The nanobody in this study covered a patch made of a short helical stretch, the loop that follows it, and loop residues nearer the C-terminus. Its target was a DUF5615 domain-containing protein from Lewinellaceae, or possibly a single domain of that protein. Every structure and binding outcome described here was computed, and none was measured.

Target sequence: MKFLVDTQLPFKLAVALRRMGFEASHTTDYKNGHLLDDEKIREIAIENQQVIITKDADFFNAYILFGAPPKVLYLTFGNISNKALLTYFQDHFEAIYDLFDADSEIIELSRAGYADRTLST

Starting nanobody sequence: EVQLVESGGGLVQAGGSLRLSCAASGSISSLSAMRWYRQAPGKQRELVASINAYGITKYVDSVKGRFTISRDNAENTLYLQMNSLKPEDTAVYYCWDYRLPKGPVEYWGQGTQVTVSS

Here is the predicted structure of the unmutated complex.
Amino acid sequence: MKFLVDTQLPFKLAVALRRMGFEASHTTDYKNGHLLDDEKIREIAIENQQVIITKDADFFNAYILFGAPPKVLYLTFGNISNKALLTYFQDHFEAIYDLFDADSEIIELSRAGYADRTLST
Amino acid sequence: EVQLVESGGGLVQAGGSLRLSCAASGSISSLSAMRWYRQAPGKQRELVASINAYGITKYVDSVKGRFTISRDNAENTLYLQMNSLKPEDTAVYYCWDYRLPKGPVEYWGQGTQVTVSS
């Protein structure tokens, strides 16, 4: 399972995920990645079978309209330091990974914890 | 602002059929996902059927093979064809619409009563 960290999130998050043993990239790893719009990022994630990690509501909204792929990890922390963000992922990401591996499609991650928002029936 | 008006509900005998309609009016975007929900007395509102912006449909297991969701984009109308109705299908049926012209806005209809007699 592969992950794509959106431009608005720190590159160090992708590095931390790789150090934890997960396959992760950042949008700036792609040619002109800082210029990619949300539609192009979604196209890349679909082609590469990546789960998008983002704080941008546009990816959540696209999930509601179009569904997966791509799967989305949607962050709603608000203001959070990079150190606190990385610590949270170090502590919780394995559980989040297991949810995506068990066919969850969208997970919201907030200060209150994580919640599966998948449109399943 | 989008307004949703359901119609087509009523009283029907078990084994019968109904077709629900949901007409959307007001400011219309080209991209939407639409759903039917239902709520029986004393129960939580539950998803019945959905159609995404690509036209891909999903159904709750209890209605698969009996209900068909469809959409007429030219008329901006959502349908639910309900066949082989059971008393368990008795509920208020709600239309739901999600559109993105300027951010995430969900809209709910007022609901239409479906009563299935044994």
């Amino acid at each position: 399972m592969k992950f794509l960290v959106d431009t608005q999130l720190p590159f160090k998050l992708a590095v931390a995920l790789r150090r934890m043993g997960f396959e992760a990239s950042h949008t700036t790893d792609y040619k002109n990645g800082h210029l990619l719009d949300d539609e192009k990022i979604r196209e890349i994630a679909i082609e590469n079978q990546q789960v998008i990690i983002t704080k941008d509501a546009d990816f959540f909204n696209a999930y509601i309209l179009f569904g997966a792929p791509p799967k989305v990890l949607y962050l709603t922390f608000g203001n959070i330091s990079n150190k606190a963000l990385l610590t949270y992922f170090q502590d919780h990401f394995e559980a989040i990974y297991d949810l995506f591996d068990a066919d969850s499609e969208i997970i919201e991650l907030s200060r209150a914890g994580y919640a599966d928002r998948t449109l399943s029936t | 602002e989008v307004q949703l008006v359901e119609s087509g509900g009523g009283l029907v005998q078990a084994g019968g059929s109904l077709r629900l309609s949901c007409a959307a009016s007001g400011s219309i975007s080209s991209l939407s996902a639409m759903r039917w929900y239902r709520q029986a007395p004393g129960k939580q509102r539950e998803l019945v059927a959905s159609i995404n912006a690509y036209g891909i449909t999903k159904y709750v297991d209890s209605v698969k093979g009996r209900f068909t969701i469809s959409r007429d984009n030219a008329e901006n109308t959502l349908y639910l064809q309900m066949n082989s109705l059971k008393p368990e299908d008795t509920a208020v049926y709600y239309c739901w619409d999600y559109r993105l012209p300027k951010g995430p806005v969900e809209y709910w209809g007022q609901g239409t009563q479906v009563t299935v007699s044994s």

On the target, the helical stretch ran from Asn61 to Phe66 and the adjoining loop from Gly67 to Pro69. Glu105 and Thr118 to Ser120 completed the patch. Nanobody residues were numbered sequentially along the chain, not by an antibody scheme. Each candidate was made from, and compared with, the best design so far, called the reference. The first reference was the starting nanobody, which could not be placed reliably on the target.

## Candidate 1: A33G

A33G removed the methyl group of Ala33 in the nanobody's CDR1, a residue with no assignable contacts at this stage. The mutation was expected to reduce affinity and was discarded. The binding mode remained uncertain, so contacts could not explain the result.

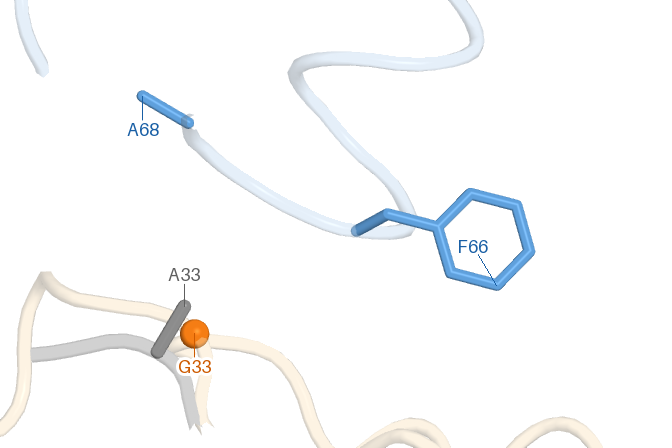
A33G near target Phe66 and Ala68, with the old binder laid onto the new pose, the old side chain in gray, the new one in orange and target residues in blue. Dashes in these pictures mark polar contacts in a single prediction; the description keeps to bonds found in a majority of the models.

## Candidate 2: K58N

K58N replaced a long, positively charged CDR2 side chain, whose partners were not yet known, with a shorter, neutral amide. Predicted binding was essentially unchanged, and Lys58 stayed. Neither design had a dependable orientation, so the comparison said little about this position.

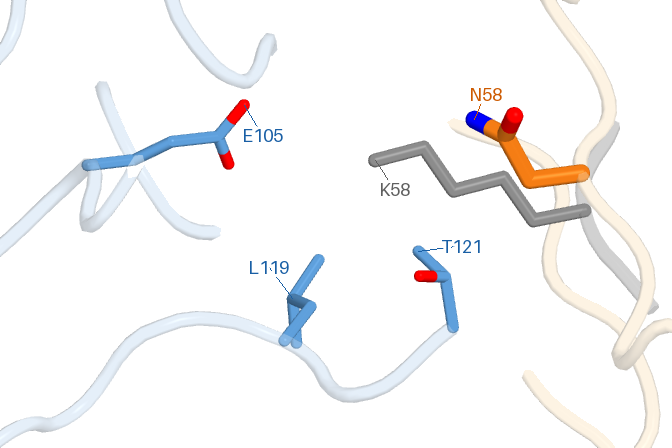
K58N with target Glu105, Leu119 and Thr121.

## Candidate 3: L31G

L31G stripped the hydrophobic side chain from Leu31 in CDR1, which likewise had no established contacts. The predicted effect was negative, and leucine was retained. Glycine may have cost nonpolar surface or loosened the loop, but no trustworthy complex was available to confirm either.

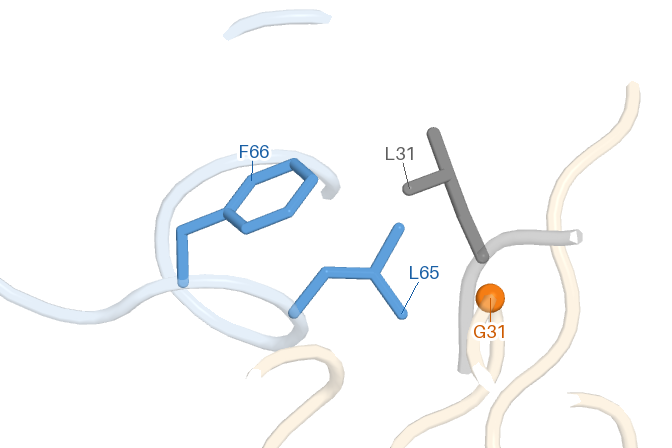
L31G with target Leu65 and Phe66.

## Candidate 4: Y54R

Y54R exchanged the aromatic ring of Tyr54 in CDR2, also without known partners, for a flexible, positively charged side chain. The mutation was expected to enhance affinity, and this candidate became the reference.

The nanobody now adopted a well-defined position, with Arg54 lying against target Phe66. Arginine can rest its aliphatic stem or flat guanidinium group on an aromatic ring while keeping its charge near solvent, which may have suited this end of the helix.

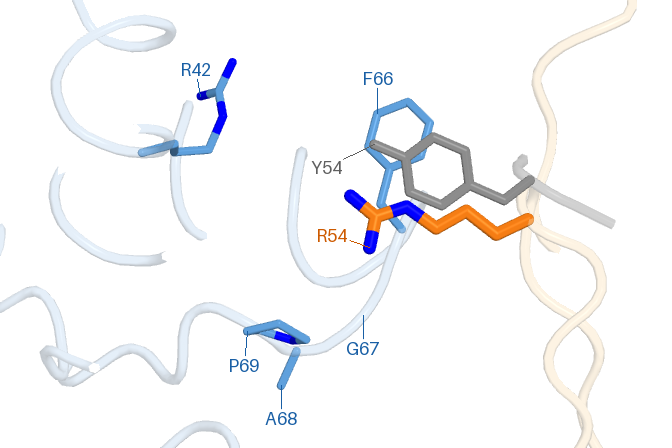
Y54R with target Arg42, Phe66, Gly67, Ala68 and Pro69.

## Candidate 5: S50Y

S50Y put a large aromatic residue in place of Ser50 in CDR2, which only grazed target Leu119. The candidate was expected to be a much weaker binder and was set aside. Its orientation on the target became uncertain, suggesting that there was too little room here for a ring.

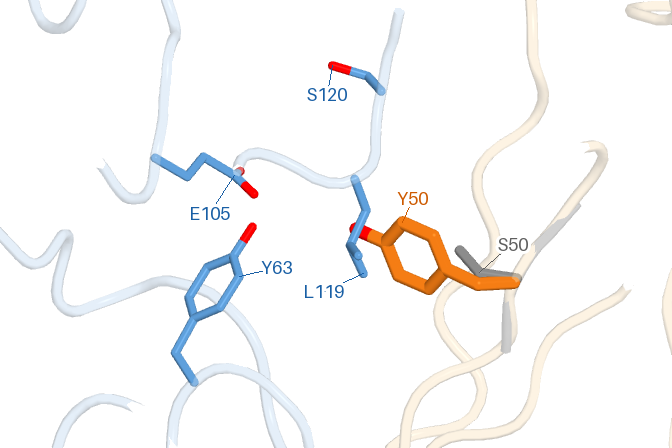
S50Y overlaid on the reference pose, with target Tyr63, Glu105, Leu119 and Ser120.

## Candidate 6: A53P

A53P altered Ala53 in CDR2, which rested against target Phe66 and shared a backbone-to-backbone hydrogen bond with target Leu65. Predicted binding was sharply reduced, and the reference stood. No reliable complex emerged. Proline lacks an amide hydrogen and restricts the main chain, and either property could have disrupted the backbone pairing.

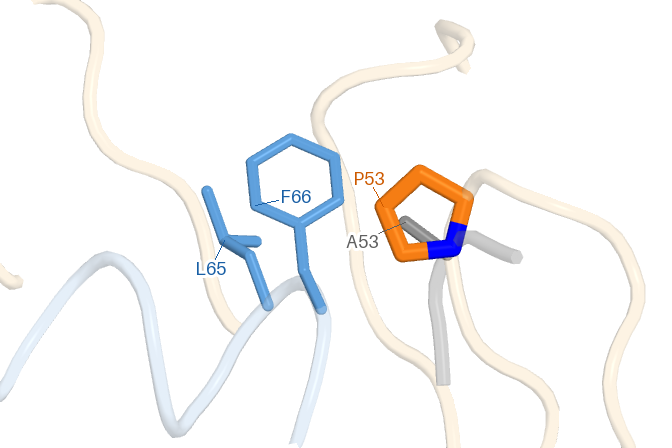
A53P with target Leu65 and Phe66.

## Candidate 7: S32L

S32L enlarged Ser32 in CDR1, a small polar residue in marginal contact with target Leu65. The predicted effect was strongly negative, so serine stayed. The model no longer settled on a binding mode. Although leucine matched its neighbor in hydrophobicity, its bulk may have crowded the interface or distorted CDR1.

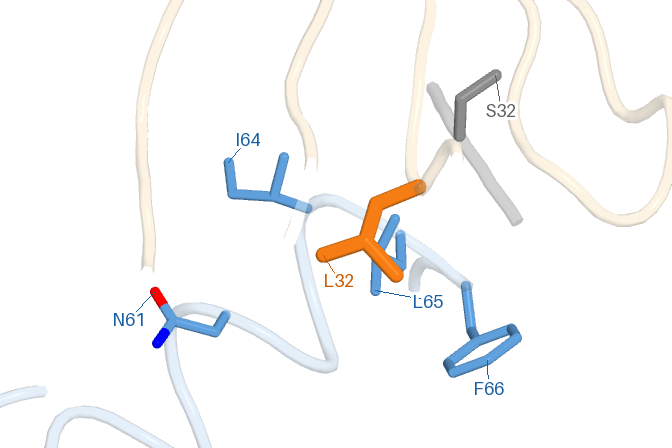
S32L overlaid on the reference pose, with target Asn61, Ile64, Leu65 and Phe66.

## Candidate 8: A33P

A33P returned to nanobody Ala33, which now nestled against target Ile64 and Leu65. The mutation was expected to reduce affinity greatly and was rejected. The nanobody lost its defined placement. Since glycine had also been unfavorable here, alanine probably offered a useful combination of a small nonpolar group and ordinary backbone geometry.

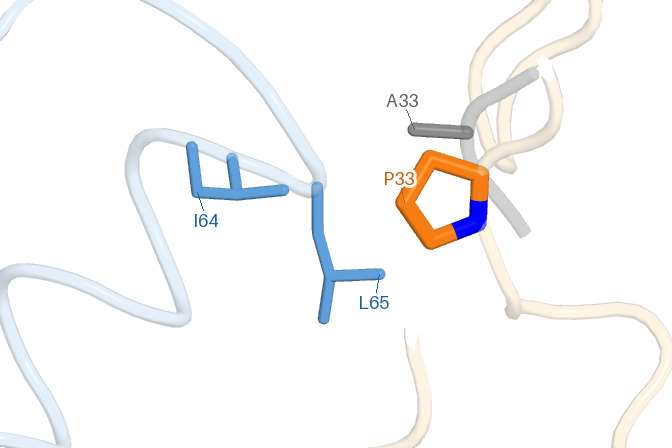
A33P with target Ile64 and Leu65.

## Candidate 9: N52T

N52T changed Asn52 in CDR2, which lay against target Phe66 and hydrogen-bonded to its backbone. Predicted binding was improved, and the new reference carried Y54R/N52T.

Thr52 preserved both interactions. Elsewhere, nanobody Arg54 gained a hydrogen bond to the backbone of target Pro69, while nanobody Ala33 lost contact with target Ile64. The more constrained, beta-branched threonine may have adjusted the seating of CDR2, allowing Arg54 to reach the target's loop.

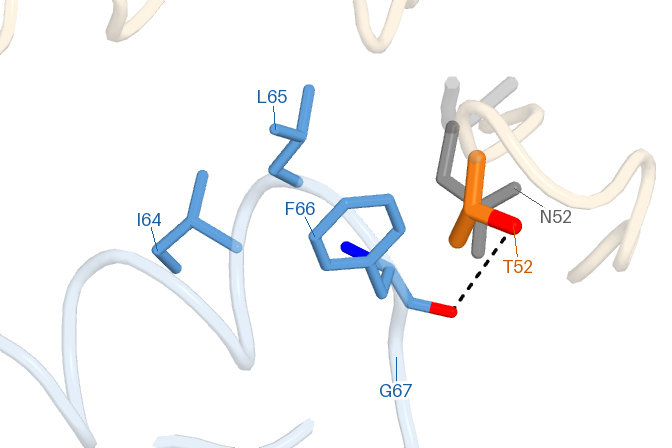
N52T with target Ile64, Leu65, Phe66 and Gly67.

## Candidate 10: A53G

A53G removed the side chain of nanobody Ala53, which now touched both target Leu65 and Phe66 and kept its backbone hydrogen bond with Leu65. The candidate was expected to be a far weaker binder and was dropped. It could not be positioned with confidence. Glycine can still form backbone hydrogen bonds, so the likelier causes were the missing methyl group and added flexibility.

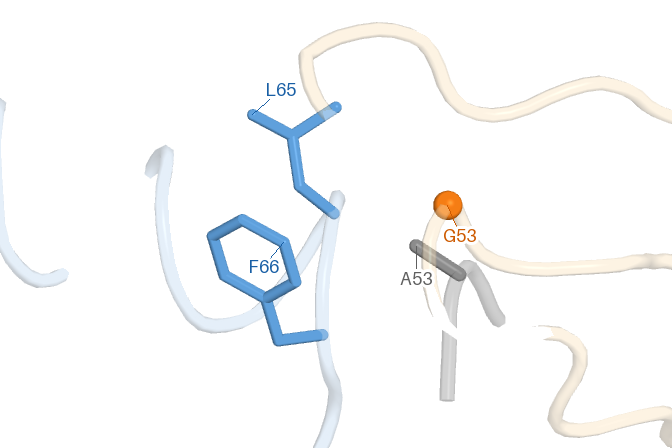
A53G with target Leu65 and Phe66.

## Candidate 11: P101G

P101G replaced rigid Pro101 in CDR3, which made no persistent contact with the target, with flexible glycine. The predicted effect was positive, and the reference became Y54R/N52T/P101G.

Gly101 had no lasting target contact either, so direct interactions did not account for the gain. A freer backbone may have helped neighboring CDR3 residues settle against the helix.

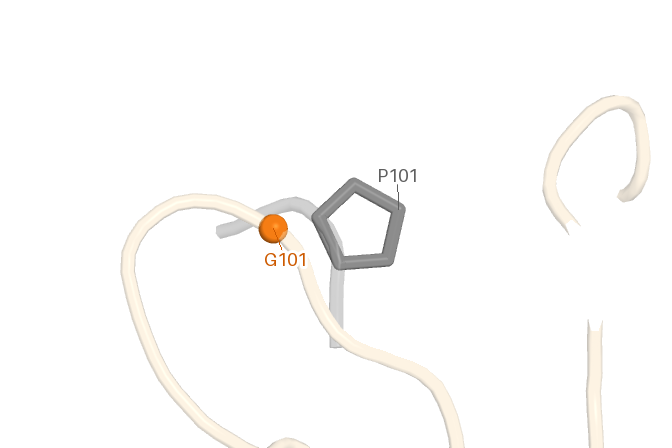
P101G, with no target residue close enough to be drawn.

## Candidate 12: K58M

K58M removed the charge of nanobody Lys58, which formed a salt bridge with target Glu105 and lay along target Leu119 and Ser120. Predicted binding fell steeply, and lysine was kept.

The complex became poorly defined. Methionine approximates lysine's nonpolar stem but cannot pair with glutamate, which pointed to the charge as the important feature. K58N had probably been harmless because the starting design had no settled salt bridge to lose.

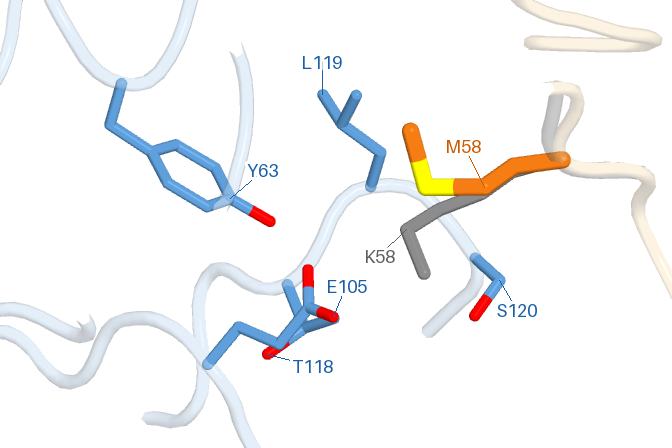
K58M overlaid on the reference pose, with target Tyr63, Glu105, Thr118, Leu119 and Ser120.

## Candidate 13: A53G

A53G was tested again, now alongside P101G. Nanobody Ala53 still contacted target Leu65 and Phe66, with its backbone bonded to Leu65. The predicted effect was once more strongly negative, and the mutation was not adopted. The orientation was again unresolved, so the altered CDR3 apparently did not relieve the dependence on alanine.

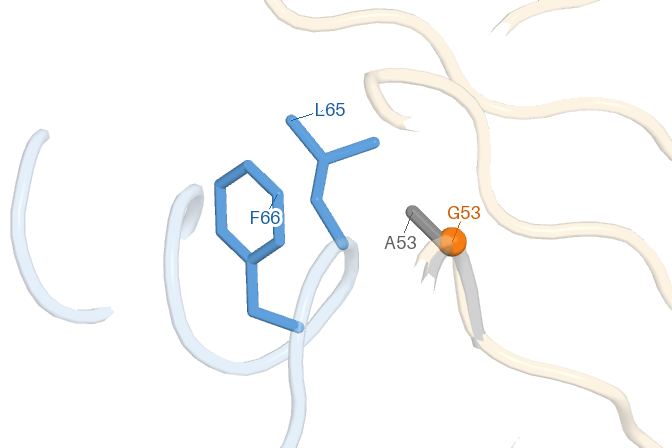
A53G with target Leu65 and Phe66.

## Candidate 14: S32R

S32R introduced a long, charged side chain at nanobody Ser32, which still only brushed target Leu65. The mutation was expected to reduce affinity severely, leaving the reference in place. No dependable binding mode remained. Leucine and arginine differ in chemistry but both exceed serine in size, making bulk the likely shared problem.

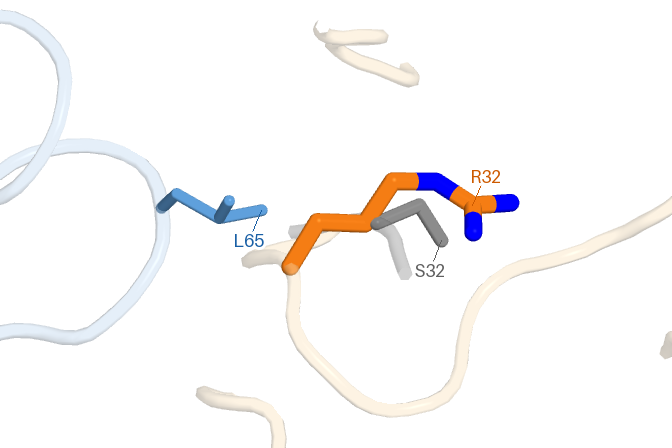
S32R overlaid on the reference pose, with target Leu65.

## Candidate 15: R35Y

R35Y substituted an aromatic ring for Arg35 in CDR1, which leaned on target Leu119. The candidate was expected to be a much weaker binder and was not carried forward. Its placement was uncertain. The broad, stiff ring perhaps could not follow the path of arginine's slender chain.

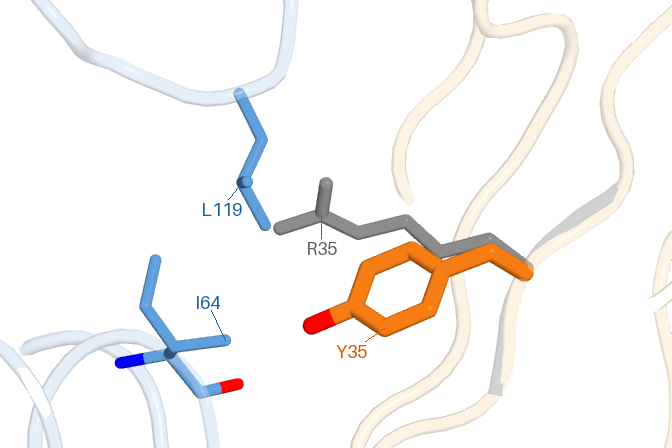
R35Y overlaid on the reference pose, with target Ile64 and Leu119.

## Candidate 16: R35S

R35S shortened the same nanobody residue, Arg35, which was in contact with target Leu119. Predicted binding was greatly reduced, and arginine remained. This complex also lacked a clear arrangement. Serine was probably too short to reach Leu119, although both replacements also removed a positive charge, so shape and charge could not be separated.

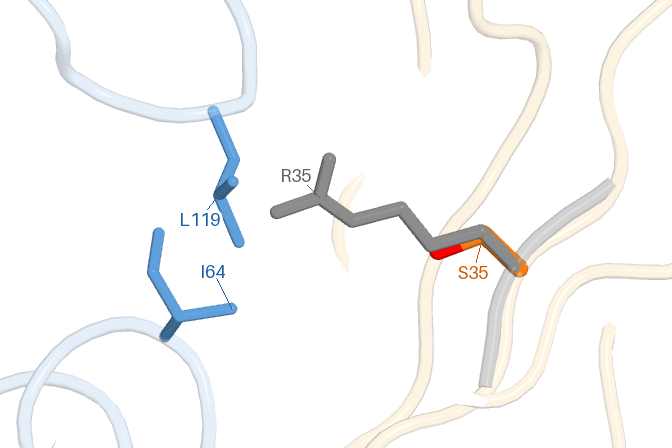
R35S overlaid on the reference pose, with target Ile64 and Leu119.

## The resulting design

The best design was candidate 11, carrying Y54R/N52T/P101G. It was expected to be a far stronger binder than the starting nanobody, and its interface was predicted with confidence.

Final nanobody sequence: EVQLVESGGGLVQAGGSLRLSCAASGSISSLSAMRWYRQAPGKQRELVASITARGITKYVDSVKGRFTISRDNAENTLYLQMNSLKPEDTAVYYCWDYRLGKGPVEYWGQGTQVTVSS

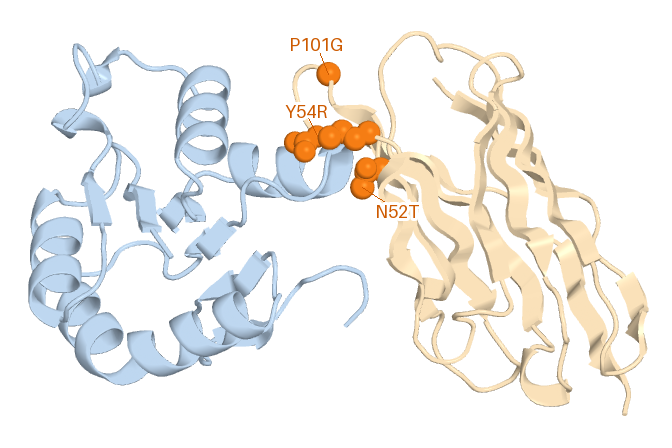
The whole final complex, with the target in pale blue, the nanobody in pale orange and the side chains that differ from the start as orange spheres.

## What the predictions favored

The interface centered on target Leu65 and Phe66, which offered both nonpolar surface and backbone hydrogen bonds. In CDR2, the predictions favored a compact hydrogen-bonding threonine at 52, alanine at 53, and an arginine at 54 that covered Phe66 and reached the backbone of target Pro69. From CDR1, hydrophobic Leu31 met Phe66 and small Ala33 met Leu65.

At the target's C-terminal loop, long basic side chains were preferred. Nanobody Arg35 and Lys58 both lay against target Leu119, and Lys58 also paired with target Glu105. Framework Leu47, which was never mutated, added contact with Leu119.

In CDR3, Tyr98 hydrogen-bonded to target Asn61 and covered target Ile64 and Leu65, while Leu100 touched Asn61 and Leu65, and Pro104 touched Asn61. These three positions went untested, but glycine was favored over proline at nearby position 101.

The predictions argued against bulky side chains at nanobody positions 32 and 50, glycine at 31, glycine or proline at 33 and 53, tyrosine or serine at 35, and loss of the charge at 58 once its salt bridge had formed.